# Mutating a nanobody against a glutathione transferase

The target is a glutathione transferase from Mortierellaceae: MALPVPTQASSEVLSKAIRDATNTKSTYKFLYFPLNGRGETIRNLLAYGNVDYEDVIADWPAMKKDTRFGCVPVLFETTASGTVLEFSESQAIERYLARKFGLLGSNEWEEHLVNEYVNSVDTTAGNALTKILFAPVETRNKSAEEFYKSQLAPWIQIHEGHLKANGGNGHYVGDKFSWADIKLSTAINVLLTMVPKGLEKEIEALINPEATPNIWKVREAALAHPSLGEWLKSDKLVQYSVANKGFFKF

The starting binder is a nanobody, numbered sequentially along its chain: EVQLLESGGGLVQPGGSLRLSCAASGFTFEYYPMSWVRQAPGKGPEWVSGILDPDLFIYYARSVKGRFTISRDNSKNTLYLQMNSLRAEDTAVYYCARPTLLDFLDGEESEDSYRGQGTLVTVSS

Predicted structure:
């Protein structure tokens, strides 16, 4: 399968294409596995932006040589003028989309805080990935239980506190959506759906409307958003979630 | 303990076909991804193909895509590789492997993988 060919041009030309694309429609191709994974936040950002995109299922590892870093996800943007941009590295892709869709807060300080929160969420999601999802089936429950008690529980309460300190309004900064809000909602949804059998009550005790009302408000805000909310309720996202459970043998 | 036993190798002419089998025991076969890795004379190992489920998450190296078909029969604890349109460069010892899930996703083999003793495939006039 042939991938879009990135436009060869100077950084100045490509930067102008990005600025011009702010006022015109781009189309996107998103190369990833048919799984939640590291691609889920990117899909949620694309849905928030209500943009036209195609999921391109990675033919892996055959396509590995066709990517800048030998890995997925990869995002291709084709601007209205026909410029093709290639973006790699999940957090870098997320930051690009967050800037494009106005999700970096309202000033320099809020932008820094959004970055702090995103990195904190990304670290904890990565630890959940290794200690739960990629853990051997035979030891997964023990590893998950240890993660829940030693890492997740205190982390949850820290973030609940930060959301409360911002006024308990369902946002990490100000009164508008940010990349951090979408990142948190994504991570929490994975934690609540990728639960080893027999640990359902443990995770539910950590994350629920009574224990974490402000995290819950972030999730509710995402579900209420017109385009992001429709994506979050879509059959396609359900298909990816089912495939994700099957892949990890949950 | 994990045991993987390959069979079906042999001498075949270019353009010919072979079917490799791998009998697995010592673990719950259906819970694990399986792969084929080959090693040509004087070269390092090359990942060939991997499969998680009989009809989902099936992947091939670019060099064999369209010519080789991996399959598994979970009721018989057996992994298969159907090799068609064989070329001289396919000559190698073929190993059945049980990769980690991470290695499977990356299309790689690491020292954490289990593999059998291999079966020799020679493609020669």
């Amino acid at each position: 399968m042939a991938l879009p060919v990135p436009t060869q041009a100077s950084s100045e030309v490509l930067s102008k294409a990005i600025r011009d694309a702010t006022n015109t429609k781009s189309t996107y191709k998103f190369l990833y596995f048919p799984l939640n994974g590291r691609g889920e936040t990117i899909r949620n950002l694309l849905a928030y932006g209500n943009v036209d995109y195609e999921d391109v299922i990675a033919d892996w590892p055959a396509m590995k040589k066709d990517t800048r870093f030998g890995c997925v996800p990869v995002l291709f943007e084709t601007t209205a003028s026909g410029t093709v941009l290639e973006f790699s590295e999940s957090q870098a892709i997320e930051r690009y989309l967050a800037r494009k869709f106005g999700l970096l807060g309202s000033n320099e300080w809020e932008e820094h805080l959004v970055n702090e929160y995103v990195n904190s969420v990304d670290t904890t999601a990565g630890n959940a990935l290794t200690k739960i999802l990629f853990a051997p089936v035979e030891t997964r429950n023990k590893s998950a239980e240890e993660f829940y008690k030693s890492q997740l529980a205190p982390w949850i309460q820290i973030h609940e506190g930060h959301l409360k300190a911002n006024g308990g309004n369902g946002h990490y900064v100000g009164d508008k959506f940010s990349w951090a809000d979408i990142k948190l909602s994504t991570a929490i949804n994975v934690l609540l759906t990728m639960v080893p059998k027999g640990l359902e009550k443990e995770i539910e005790a950590l994350i629920n409307p009574e224990a974490t009302p402000n995290i819950w408000k972030v999730r509710e805000a995402a579900l209420a958003h017109p385009s992001l909310g429709e994506w979050l309720k879509s059959d396609k996202l359900v298909q990816y979630s089912v495939a994700n459970k099957g892949f990890f043998k949950f | 303990e994990v045991q993987l036993l390959e069979s079906g190798g042999g001498l075949v002419q270019p353009g010919g076909s072979l079917r490799l089998s791998c009998a697995a025991s010592g673990f719950t076969f259906e819970y694990y991804p399986m792969s084929w890795v080959r090693q040509a004379p004087g070269k390092g190992p090359e990942w060939v193909s991997g499969i998680l489920d009989p009809d989902l998450f099936i992947y091939y190296a670019r060099s064999v895509k369209g010519r080789f078909t991996i399959s598994r029969d979970n009721s018989k604890n057996t992994l298969y590789l159907q090799m068609n349109s064989l070329r001289a460069e396919d000559t190698a010892v073929y190993y059945c492997a049980r990769p980690t899930l991470l290695d499977f996703l990356d299309g790689e083999e690491s020292e954490d993988s289990y593999r059998g003793q291999g079966t020799l495939v020679t493609v020669s006039s």

All structures and binding effects here are computed, not measured.

Variant 1. The binder receives methionine in place of Tyr31, glutamate in place of Asp53 and asparagine in place of Gly107. Asp53 forms a salt bridge with target Lys249, which Tyr31 only grazes, and Gly107 brushes target Pro61. With these mutations, predicted binding gets worse. No reliable pose emerges, though the longer glutamate may fit the salt bridge poorly.

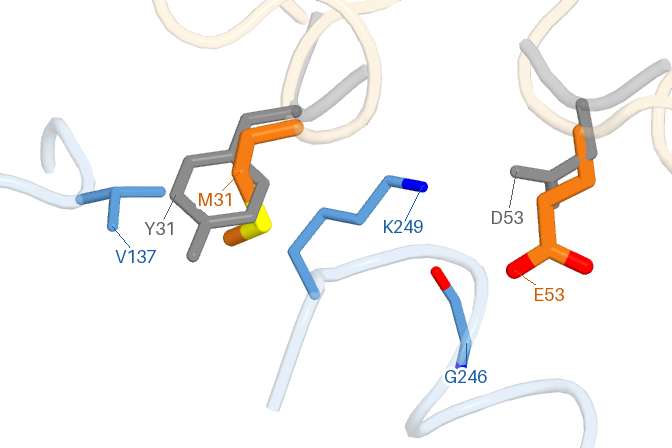
Methionine at 31 and glutamate at 53 near target Val137, Gly246 and Lys249, with old side chains gray, new ones orange and target residues blue. Dashes in these pictures mark polar contacts in a single prediction; the text goes by what most predictions agree on, which may be fewer bonds.

Variant 2. Next come glutamine in place of Tyr31, arginine in place of Phe57 and tyrosine in place of Leu102. Tyr31 grazes target Lys249, Phe57 rests on target Leu35 and Phe247, and Leu102 meets target Phe134. This set seems strongly unfavorable to predicted binding. The pose is uncertain, but arginine's charge probably suits that nonpolar patch badly.

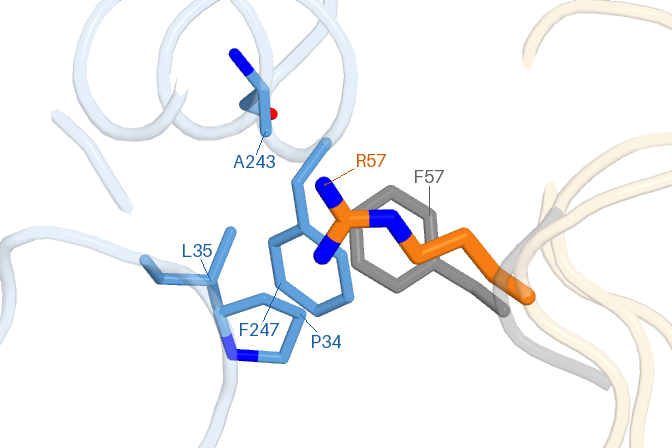
Arginine in place of Phe57, overlaid on the earlier pose, with target Pro34, Leu35, Ala243 and Phe247.

Variant 3. The mutations are phenylalanine in place of Leu52, which lies against target Phe247 and Lys249, and methionine in place of Tyr59, which contacts target Trp60. For this variant, the modelled interface binds worse. Without a dependable pose, crowding at 52 and the loss of a ring at 59 are only possible explanations.

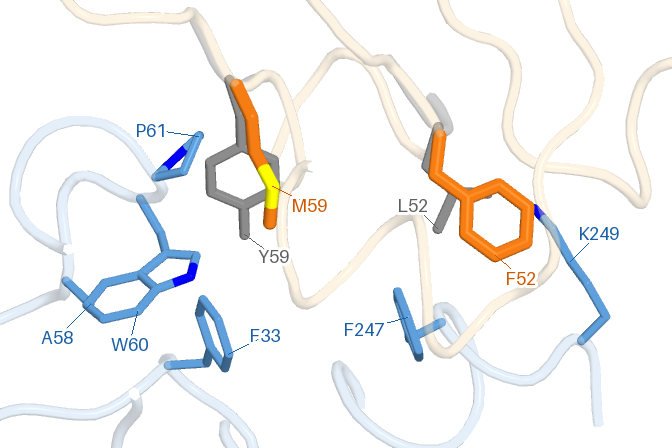
Methionine at 59 and phenylalanine at 52, with target Phe33, Trp60, Pro61, Phe247 and Lys249.

Variant 4. This binder has tyrosine in place of Asp53, threonine in place of Tyr59 and phenylalanine in place of Gly107. The old residues meet target Lys249, Trp60 and, faintly, Pro61, respectively. Here, predicted binding gets much worse. The binder cannot be placed reliably, but giving up both a salt bridge and aromatic packing is a plausible cause.

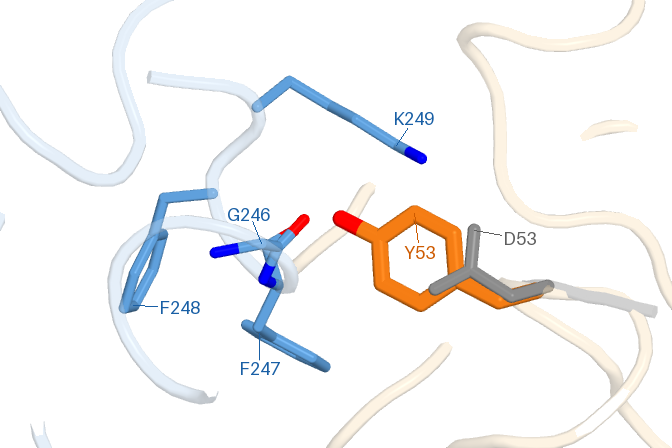
Tyrosine in place of Asp53, overlaid on the earlier pose, with target Gly246 through Lys249.

Variant 5. Threonine goes in place of Tyr31, valine in place of Leu101 and tyrosine in place of Gly107. Leu101 nestles among target Phe134, Phe247 and Phe248, while the other two only skim the target. The combination appears highly unfavorable to computed binding. Its contacts are unresolved; valine may be too short for the phenylalanine cluster, or tyrosine too bulky at 107.

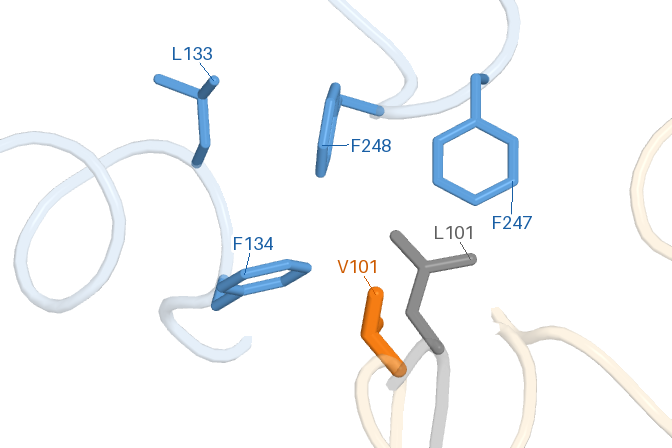
Valine in place of Leu101, with target Leu133, Phe134, Phe247 and Phe248.

Variant 6. Glutamine in place of Tyr32 accompanies glutamate in place of Asp53. Tyr32 hydrogen-bonds to target Glu138, and Asp53 pairs with target Lys249. This interface is predicted to bind worse. Again there is no trustworthy pose. Both replacements could make similar polar bonds in principle, so reach and geometry may matter.

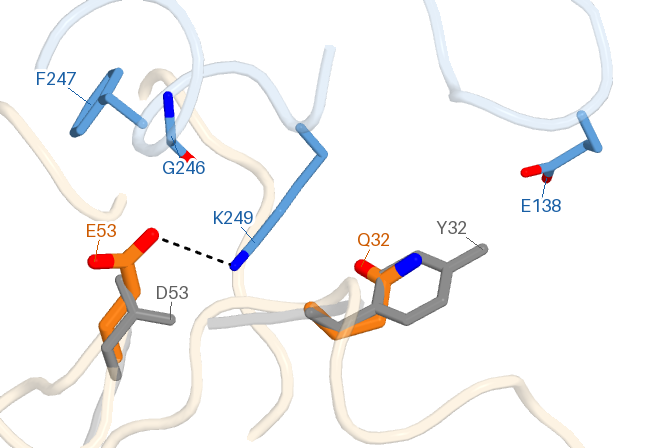
Glutamate at 53 and glutamine at 32, with target Glu138, Gly246, Phe247 and Lys249.

Variant 7. The parent sequence, still the starting design, takes aspartate in place of Tyr31 and isoleucine in place of both Leu52 and Leu101. Tyr31 grazes target Lys249, Leu52 contacts target Phe247 and Lys249, and Leu101 sits in the phenylalanine cluster. When it comes to these mutations, predicted binding gets better, and this becomes the parent sequence. Both isoleucines keep the old packing, while Asp31 brushes target Val137 and Lys249. Backbone hydrogen bonds now join Ile52 to target Lys249 and binder Leu105 to target Trp60, and Phe57 reaches target Ala243. A snugger fit may outweigh binder Arg72 approaching the likewise positive Lys249, but no single mutation can be credited.

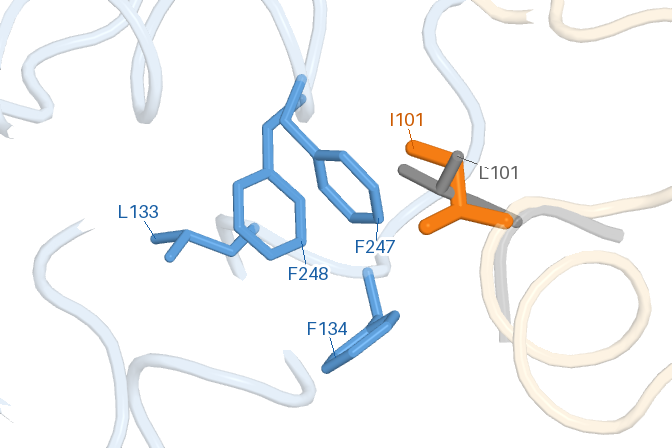
Isoleucine in place of Leu101, with target Leu133, Phe134, Phe247 and Phe248.

Variant 8. The binder gets aspartate in place of Pro54 and serine in place of Pro99. Neither proline steadily touches the target. The pair seems favorable to predicted binding and joins the parent sequence. The new residues make no lasting contact either, but Asp31 settles on target Val137, binder Phe104 gains target Trp60, and Tyr59 shifts from Trp60 to target Pro61. Ile52 loses its packing on target Lys249, as does binder Arg62 on target Ala62. Proline restricts the backbone, so the loops may now be freer to adjust.

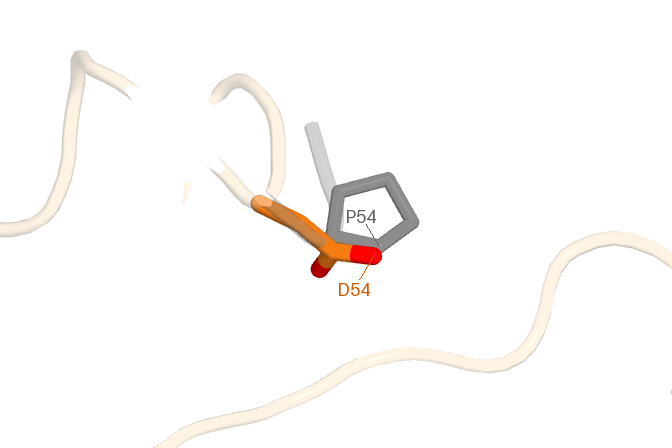
Aspartate in place of Pro54, with no target residue near enough to draw.

Variant 9. The lone mutation is tryptophan in place of Phe104, which lies against target Trp60 and Phe247. For this variant, the modelled interface binds about the same, and the parent sequence stays. Tryptophan keeps both contacts and adds target Phe33, while Tyr59 gains target Ala62. The site apparently accommodates a larger ring without rewarding it.

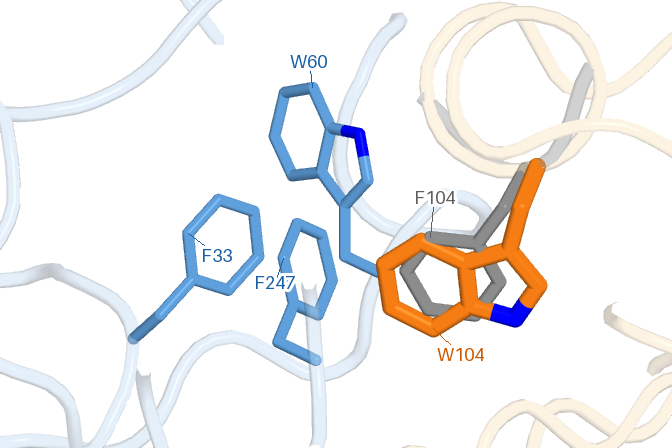
Tryptophan in place of Phe104, with target Phe33, Trp60 and Phe247.

Variant 10. Aspartate in place of Phe57 comes with isoleucine in place of Leu102. Phe57 covers target Pro34, Leu35, Ala243 and Phe247, and Leu102 touches target Phe134. Predicted binding gets far worse. No dependable pose results, but as in variant 2, a charge at 57 probably cannot replace a ring on this greasy surface.

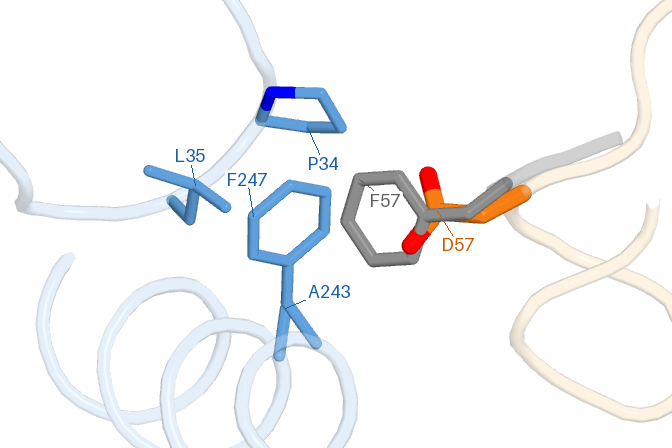
Aspartate in place of Phe57, overlaid on the earlier pose, with target Pro34, Leu35, Ala243 and Phe247.

Variant 11. The binder takes asparagine in place of Ile52 and aspartate in place of Tyr59. Ile52 contacts target Phe247 and has a backbone hydrogen bond with Lys249; Tyr59 rests on target Pro61. Placed in the parent sequence, these seem very unfavorable to predicted binding. Asn52 adds hydrogen bonds to target Lys249 and the Phe247 backbone, but Phe104 loses target Trp60. The new aspartate touches target Trp60 and Pro61 and sits near the target's own Asp59. Repulsion and the cost of stripping water from polar groups may exceed what the bonds repay.

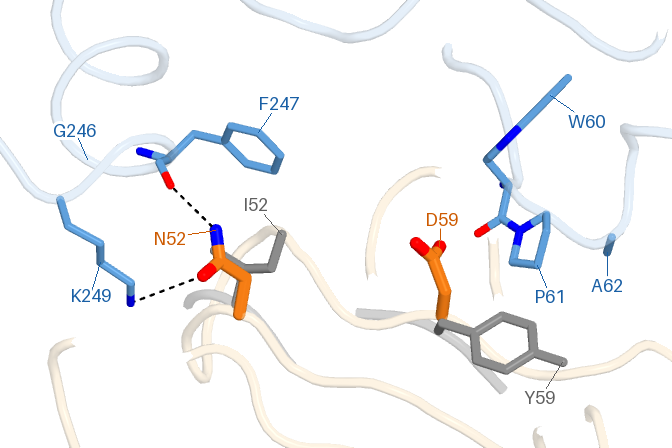
Asparagine at 52 and aspartate at 59, with target Trp60, Pro61, Phe247 and Lys249.

Variant 12. Glycine goes in place of Asp31, which contacts target Val137, and glutamate in place of Tyr59, which contacts target Pro61. This interface is computed to bind much worse. Gly31 hardly reaches the target, and Glu59 lies on target Trp60. Despite some gains elsewhere, Phe57 loses target Pro34 and Phe104 loses Trp60. An acid at 59 is again suspect, though never tested alone.

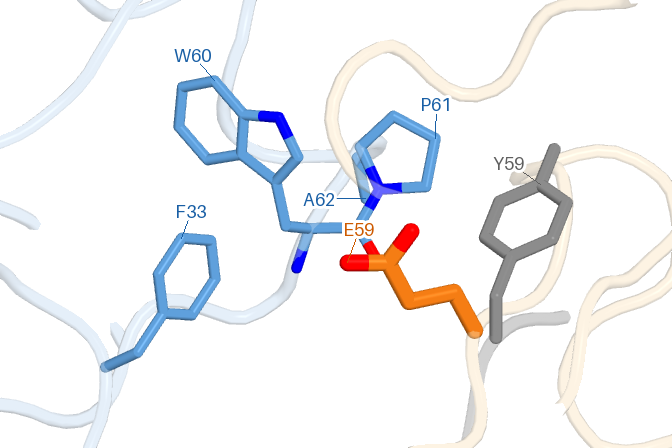
Glutamate in place of Tyr59, with target Phe33, Trp60, Pro61 and Ala62.

Variant 13. This one has aspartate in place of Glu30, leucine in place of Ile52 and serine in place of Asp106. Glu30 and Ile52 make backbone hydrogen bonds with target Lys249, Ile52 also meets target Phe247, and Asp106 skims target Lys64. With this trio, predicted binding gets far worse. Positions 30 and 52 keep their contacts, and Ser106 gains a backbone hydrogen bond with Lys64. Tyr59 moves from target Pro61 to Phe33 and Trp60, while Phe104 leaves Trp60. These shifts do not clearly explain so large a drop.

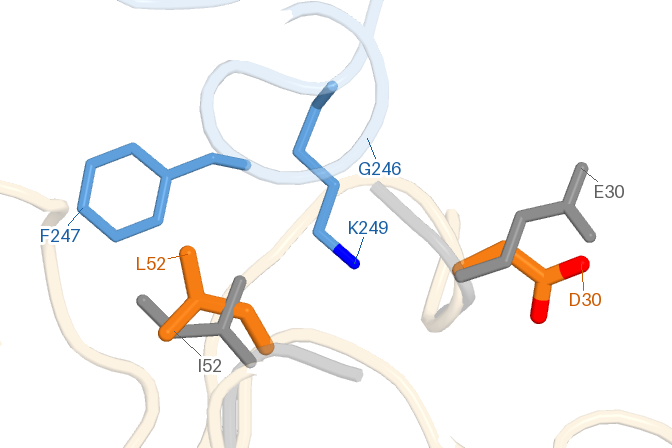
Leucine at 52 and aspartate at 30, with target Gly246, Phe247 and Lys249.

Variant 14. The mutations are threonine in place of Asp31, leucine in place of Ile52 and glutamate in place of Asp106. On the target, Asp31 touches Val137, Ile52 meets Phe247 and Lys249, and Asp106 grazes Lys64. Together they seem unfavorable to modelled binding. Thr31 contacts Val137 and Lys249, but Leu52 lacks the backbone hydrogen bond, Phe57 loses target Pro34, and Phe104 loses target Trp60. Isoleucine, branched nearer the backbone, may seat the binder better.

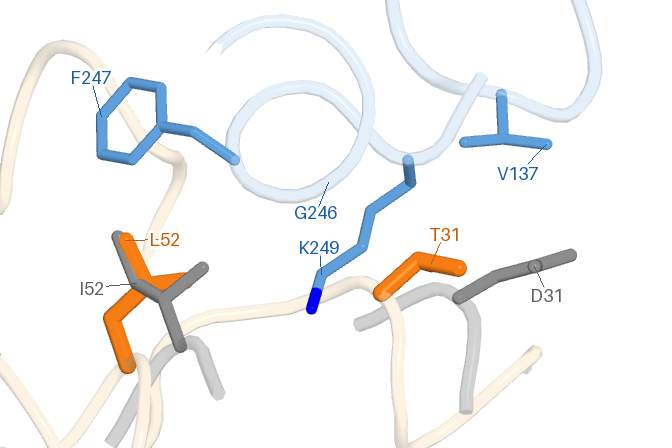
Leucine at 52 and threonine at 31, with target Val137, Gly246, Phe247 and Lys249.

Variant 15. The lone mutation is leucine in place of Glu109, which has no steady target contact. For this variant, the interface is predicted to bind better, and the mutation is kept. Leu109 also makes no lasting contact, though Phe104 gains target Phe33. The effect is presumably indirect, perhaps through loop shape or reduced negative charge.

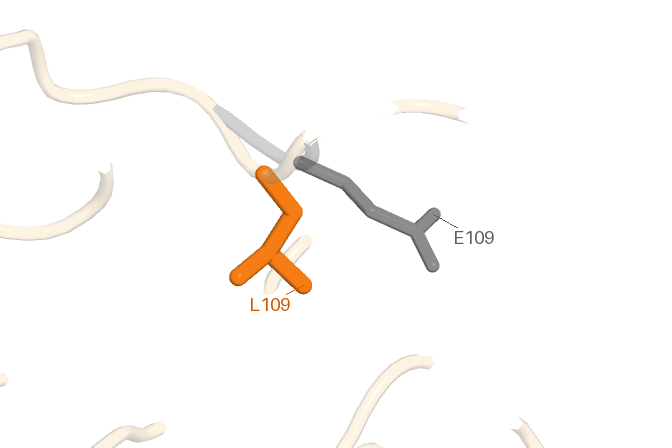
Leucine in place of Glu109, with no target residue near enough to draw.

The best design combines variants 7, 8 and 15, has a confidently modelled interface, and is predicted to bind far better than the start: EVQLLESGGGLVQPGGSLRLSCAASGFTFEDYPMSWVRQAPGKGPEWVSGIIDDDLFIYYARSVKGRFTISRDNSKNTLYLQMNSLRAEDTAVYYCARSTILDFLDGELSEDSYRGQGTLVTVSS

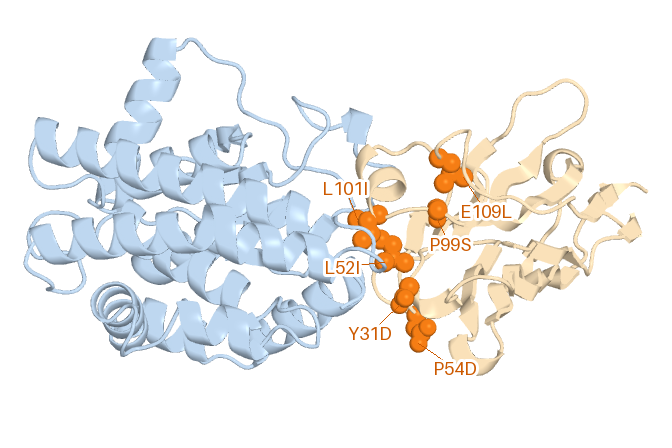
The final complex, with the target pale blue, the binder pale orange and side chains that differ from the start as orange spheres.

Against this target, the predictions favor a hydrophobic core around target Phe247, built from binder Ile52, Phe57, Ile101, Phe104 and Leu105, with Leu102 on target Phe134. They favor isoleucine at 52 and 101 and aromatic rings at 57, 59 and 104, where phenylalanine and tryptophan serve about equally at the last. Around that core, binder Glu30, Tyr32 and Lys65 make polar links to target Lys249, Glu138 and Asp59, respectively. Off the interface, the predictions favor Asp54 with Ser99 over the prolines, and leucine at 109.

They disfavor designs that put a charge at 57, an acid at 59 or valine at 101, or that replace Asp53 or Gly107. Only the mutations at 104 and 109 are tested alone, so the other preferences remain inferences from combinations.